# A nanobody against a DUF3347 domain-containing protein

A methionine on a target loop lies at the heart of this site, its flexible, nonpolar side chain surrounded by binder residues. The target is a DUF3347 domain-containing protein, and the binder is a nanobody, numbered sequentially along its chain. All structures and outcomes here come from computation, not measurement.

Target: MNRIRMILACFLLAGASISSAQQKIQLNHDHSKMEKKQVLVEFSDENVAEAYENYAHLKNDLVGSNPGDAKKAAMMLGKALAKIEGVETALAVSTQIAETDDLQSQRKTFSQLSEAMEPIVRRSIKSGKIYKDFCPMAFNEGAYWLSSIEDIRNPYYGARMLNCGKVEEIIK

Starting nanobody: EVQLVESGGGLVQTGDSLRLSCAASGSNSVFIGMAWFRQAPGKQRELVARVFRDGDKEYADFAKVRFTISRDTAKQTVYLQMSSLRPEDTAVYYCAVALGSNSYWGQGTQVTVSS

Co-folded model of the target and the binder:
Amino acid sequence: MNRIRMILACFLLAGASISSAQQKIQLNHDHSKMEKKQVLVEFSDENVAEAYENYAHLKNDLVGSNPGDAKKAAMMLGKALAKIEGVETALAVSTQIAETDDLQSQRKTFSQLSEAMEPIVRRSIKSGKIYKDFCPMAFNEGAYWLSSIEDIRNPYYGARMLNCGKVEEIIK
Amino acid sequence: EVQLVESGGGLVQTGDSLRLSCAASGSNSVFIGMAWFRQAPGKQRELVARVFRDGDKEYADFAKVRFTISRDTAKQTVYLQMSSLRPEDTAVYYCAVALGSNSYWGQGTQVTVSS
């Protein structure tokens, strides 16, 4: 009952900006632990911080098997990367993700993006931890991703193999 | 703990069929994914087929027409039915399963397809 009322209240405030902002707040409230963990990771370059935030949104969209949202997150990631020098590979592969609605293609390209993002976050991380996760069953020879949380949430298979993976390295 | 026993490999001729089996022991839990991979000498390991807990399946392009993955959950067993075998299918075939955060791999079974 209360959960339904909160959702309906967000939608009933149909001054469109409020309902969209209220839905984001509702979703962010469900993700409050994740947002708090993301705030705990600091970068020396604020453009890298913005890029990593969009990378993390993209990862979560792929975990949730949401290709439309993943496309939007990849577009925002590309805009952030464009402000950073020396990130041409990451920019190119984020653009490829933003140009397709095909979830399998997005996930395959996301493995390339994760490898390209690693040196970017590694050289700029100031405090906190980023987990470098690995699933050996992903694709042919396994695949990596980066996460601000220790829990394994596989972006390559989502709910089908959500916990497939292990922390291979902690970047700090 | 989890052990995988592969069987059904061998030497066959072009055009033959083979059925690979992989029996898992050491856990009564339902695996979230079961898969076959293969590796030919000098080549990269590649996915052949996977079946998820929900029954959905994934095939490599080379396998979509000629190979069928299936599982028997009661026996904790995954199968690979291979038909119309070609010399290019010669490889060591590996079974892999996912349980929670872990993956487990078999020792492999050799499939050799002669001309």
């Amino acid at each position: 009952m209360n959960r339904i009322r909160m959702i309906l209240a967000c939608f009933l405030l149909a001054g469109a900006s409020i309902s969209s902002a209220q839905q984001k707040i509702q979703l962010n409230h469900d993700h409050s632990k994740m947002e708090k963990k993301q705030v705990l990771v600091e970068f020396s370059d604020e453009n890298v911080a913005e890029a990593y935030e969009n990378y993390a949104h993209l990862k979560n969209d792929l975990v949730g098997s949401n290709p439309g949202d993943a496309k939007k997150a990849a577009m925002m990631l590309g805009k952030a990367l464009a402000k950073i020098e020396g990130v041409e590979t990451a920019l190119a592969v984020s653009t490829q993700i933003a140009e397709t609605d095909d979830l399998q293609s997005q996930r395959k390209t996301f493995s390339q993006l994760s490898e390209a993002m690693e040196p970017i976050v590694r050289r700029s991380i100031k405090s906190g931890k980023i987990y470098k996760d690995f699933c050996p069953m992903a694709f042919n020879e396994g695949a990596y991703w980066l996460s601000s949380i220790e829990d394994i949430r596989n972006p390559y298979y989502g709910a089908r193999m959500l916990n497939c993976g292990k922390v291979e390295e902690i970047i700090k | 703990e989890v052990q995988l026993v592969e069987s059904g490999g061998g030497l066959v001729q072009t055009g033959d069929s083979l059925r690979l089996s992989c029996a898992a022991s050491g856990s009564n839990s339902v695996f979230i994914g079961m898969a076959w991979f293969r590796q030919a000498p000098g080549k990269q390991r590649e996915l052949v087929a996977r079946v998820f807990r929900d029954g959905d399946k994934e095939y490599a392009d080379f396998a979509k027409v000629r190979f069928t993955i299936s599982r028997d959950t009661a026996k904790q067993t995954v199968y690979l039915q291979m038909s119309s075998l070609r010399p290019e299918d010669t490889a060591v075939y590996y079974c892999a399963v996912a349980l929670g955060s872990n993956s487990y791999w078999g020792q492999g079974t050799q499939v050799t397809v002669s001309s």

That methionine is the target's M137, and the binder's F37, A98 and S103 pack against it. Binder F52 lies against target Y157, R160 and M161, while the framework hydrogen-bonds to target N140 and E141. Each mutant is built on the current lead, initially the starting nanobody, and compared with it.

## S103A

Binder S103, in CDR3, packs against target M137. With alanine there, the mutant ranks far lower and has no reliable pose. The hydroxyl may help shape CDR3, though the contacts do not establish this.

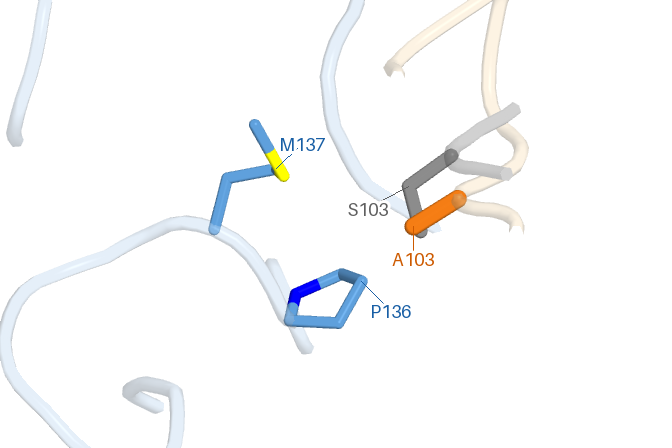
S103A near target P136 and M137, with the old side chain gray, the new one orange and target residues blue. The close-ups each come from a single predicted structure, whose polar contacts are dashed; the text goes by what most predictions agree on, which may be fewer bonds.

## E58W

In CDR2, E58 only grazes target Y157. Tryptophan sends the design far down the ranking, with no dependable placement on the target. The large ring may not fit here.

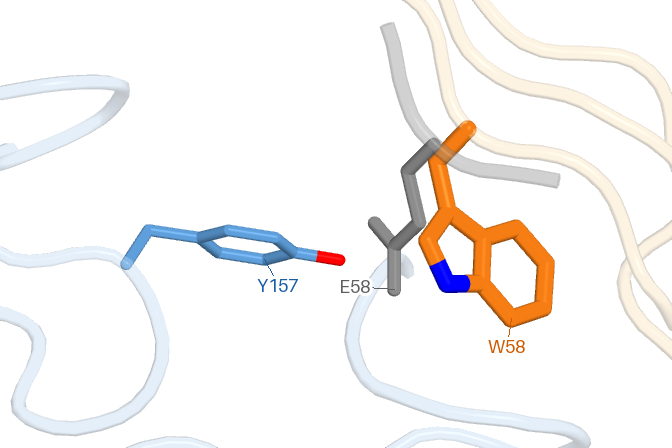
E58W beside target Y157.

## I32L/S101T/S103A

I32 in CDR1 rests on target M161, S101 makes backbone hydrogen bonds with target N163 and G165, and S103 meets M137. This mutant ranks far lower and cannot be placed confidently. S103A does as much alone, so we learn little about the other replacements.

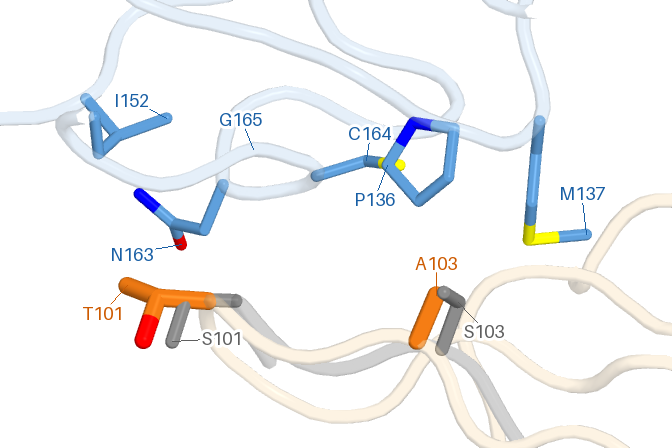
S101T and S103A with target P136, M137, I152 and N163 to G165.

## G33S

G33, in CDR1, has only slight contact with target M137 and M161. The serine mutant ranks higher and becomes the current lead. S33 packs against M161, so a small side chain probably fills space that glycine leaves empty.

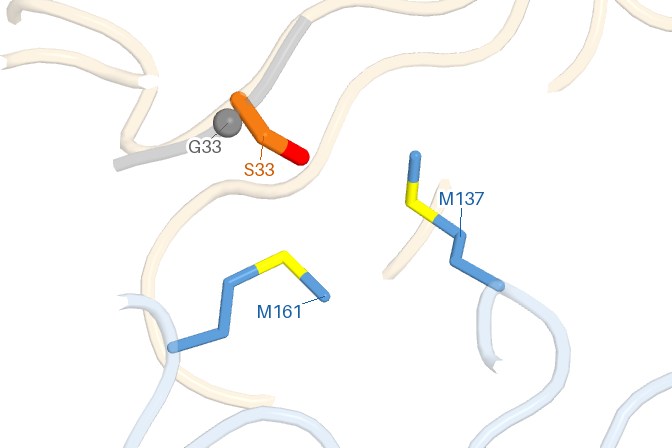
G33S next to target M137 and M161.

## V30I/S101N/N102D

V30 makes no lasting target contact. In the current lead, S101 only brushes the target from N163 to K166, and N102 brushes K166. The mutant ranks higher, and all three replacements are carried forward.

N101 hydrogen-bonds to the target backbone at N163 and G165 and packs against K166, while D102 forms a salt bridge with that lysine. I30 stays out of contact, and framework R45 gains packing on target E141. The CDR3 pair is the likely cause, but this mutant cannot apportion credit.

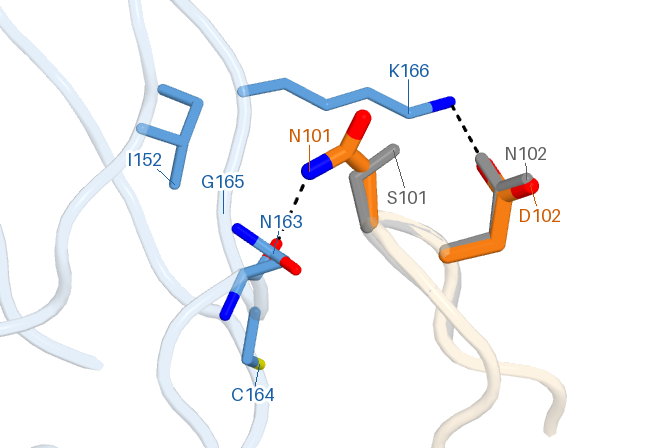
S101N and N102D with target I152 and N163 to K166.

## D102G

Binder D102 holds the salt bridge to target K166. Glycine in its place ranks far lower. The bridge disappears, and N101 loses its packing on K166 and a hydrogen bond to N163. The aspartate apparently both supplies a complementary charge and steadies its neighbor.

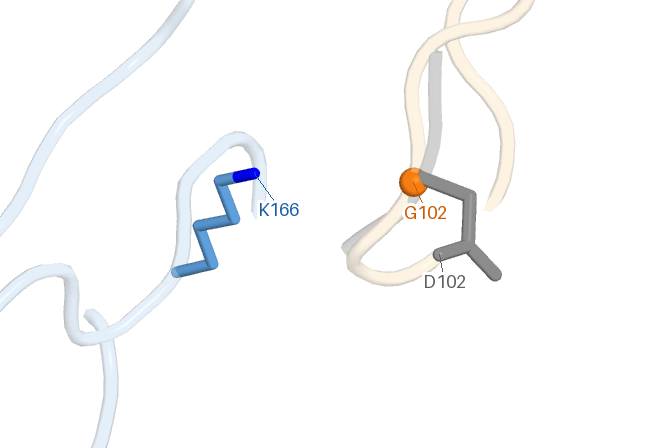
D102G near target K166.

## A98V/N101K/S103A

A98 and S103 flank target M137, while N101 engages N163, G165 and K166. The result ranks far below the current lead.

V98 reaches M137, M161 and C164, and A103 still meets M137, but K101 hardly touches the target. The D102 salt bridge is lost, as are framework hydrogen bonds to target N140 and E141. Lysine may be unwelcome near K166, although any of the three replacements could contribute.

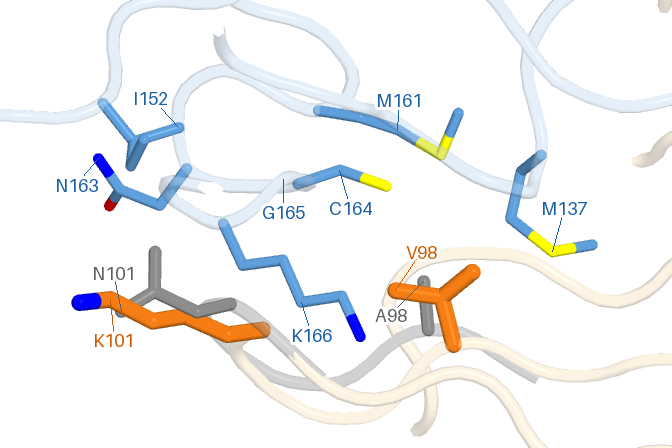
N101K and A98V with target M137, I152, M161 and N163 to K166.

## I32D

I32 offers a nonpolar surface to target M161. With aspartate, the design ranks far higher and takes over as the current lead.

D32 itself only skims target R160 and M161. Elsewhere, binder R50 gains packing on Y157 and N101 gains a backbone hydrogen bond with N163, while E58 loses a hydrogen bond to Y157. A negative charge near R160 may help, but no salt bridge from D32 appears, and the contacts do not fully explain so large a gain.

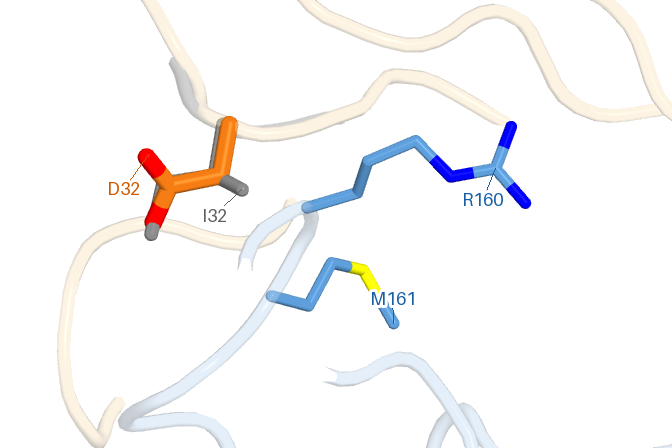
I32D beside target R160 and M161.

## S33Y/F52W/G100Q

S33 sits against target M161, F52 covers Y157, R160 and M161, and G100 lightly touches N163 and C164. Enlarging all three yields a mutant that ranks far lower, with no credible pose. Crowding around M161 is plausible, but no single replacement can be blamed.

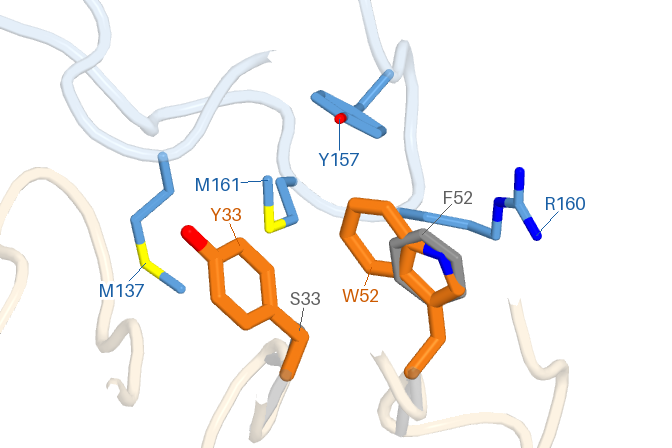
F52W and S33Y, laid onto the earlier design's pose, with target M137, Y157, R160 and M161.

## S29Y

S29, in CDR1, has no persistent contact with the target. The tyrosine mutant ranks about level with the current lead and is not kept. Y29 makes no lasting contact either, which probably explains the indifference.

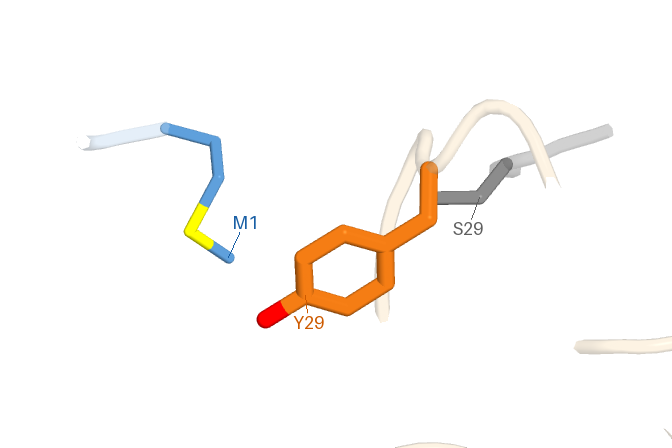
S29Y with target M1.

## N101W

Binder N101 hydrogen-bonds to the backbone of target N163 and G165 and leans on K166. Tryptophan ranks lower. It packs on N163, but the hydrogen bonds and the neighboring D102 salt bridge are gone. Exposed backbone seems better served by a compact amide than by a large ring.

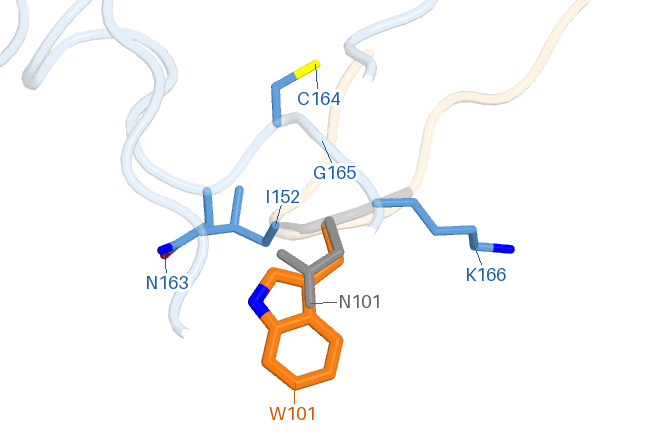
N101W with target I152 and N163 to K166.

## N101S/D102N/S103A

These CDR3 residues hold, respectively, the target backbone at N163 and G165, the charge of K166, and M137. Replacing them together lowers the rank.

S101 makes only glancing contact, N102 offers K166 a hydrogen bond in place of the salt bridge, and A103 still packs on M137. Reduced polar pairing is a likely cause, though S103A confounds the comparison.

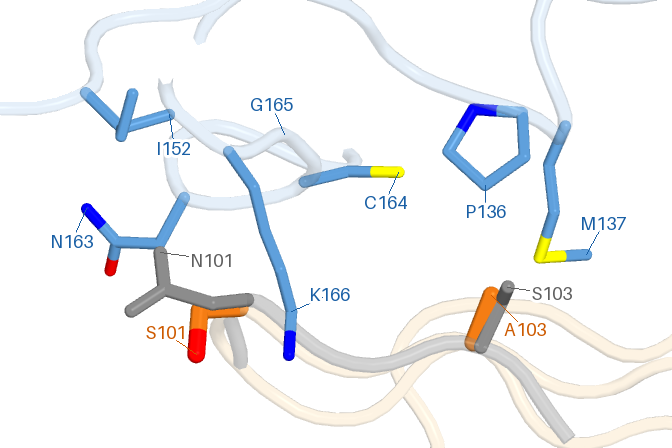
N101S and S103A with target P136, M137, I152 and N163 to K166.

## F52E/D56W/N101Y

F52 packs on target Y157, R160 and M161, D56 forms a salt bridge with R160, and N101 bonds to N163 and G165. The mutant ranks far lower, and no trustworthy pose emerges. Each replacement alters a residue with substantial contacts, so their effects cannot be separated.

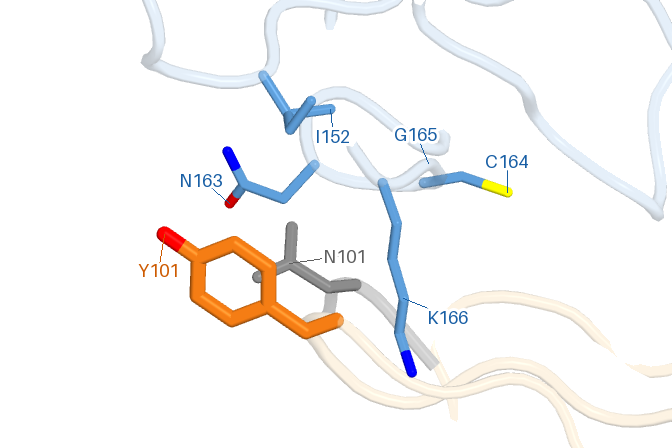
N101Y, laid onto the earlier design's pose, with target I152 and N163 to K166.

## A96Q

A96, at the base of CDR3, just reaches target M137. Glutamine drops the design far down the ranking and leaves its pose uncertain. There may be no room for a longer, polar side chain beside the methionine.

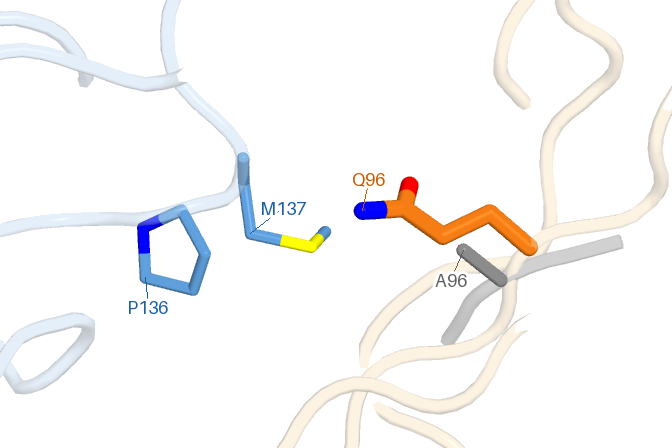
A96Q near target P136 and M137.

## D32N/S33A/D102V

D32 lies at the fringe of target R160 and M161, S33 packs on M161, and D102 pairs with K166. This combination ranks far lower.

N32 grazes R160 and A33 keeps the M161 contact, but V102 has no steady partner, and N101 loses a hydrogen bond to N163 and its packing on K166. The resemblance to D102G points to the lost salt bridge, although the CDR1 replacements may also matter.

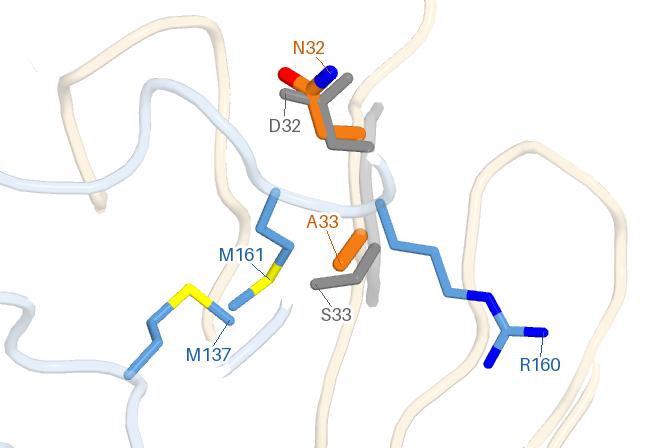
S33A and D32N with target M137, R160 and M161.

## The final design

The best design overall is V30I/I32D/G33S/S101N/N102D. It ranks far higher than the starting nanobody, and its interface is predicted with confidence.

Final nanobody: EVQLVESGGGLVQTGDSLRLSCAASGSNSIFDSMAWFRQAPGKQRELVARVFRDGDKEYADFAKVRFTISRDTAKQTVYLQMSSLRPEDTAVYYCAVALGNDSYWGQGTQVTVSS

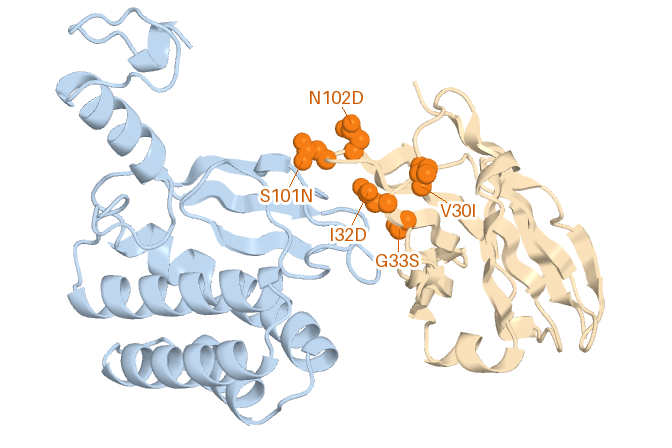
The final complex, with the target pale blue, the binder pale orange and side chains that differ from the start as orange spheres.

## What this target wants

The predictions favor a close fit around the target's two interface methionines. Binder F37, A98 and S103 surround M137, with W105 on neighboring P136. A small serine at binder position 33 meets M161, and aromatic F52 spans Y157, R160 and M161. Binder R50 hydrogen-bonds to Y157 and the M137 backbone, while Q44, R45 and L47 hold target N140 and E141. Many of these roles are read from the model without an individual test.

Near the target's positive charges, the predictions favor aspartate: binder D102 pairs with K166, D56 pairs with R160, and D32 outranks isoleucine despite little direct contact. The target backbone at N163 and G165 is best matched, among the residues tried, by asparagine at binder position 101.

The predictions argue against tryptophan at binder positions 58 and 101, glutamine at 96, and losing the charge at 102. Every mutant containing S103A also ranks lower, so that serine is worth keeping.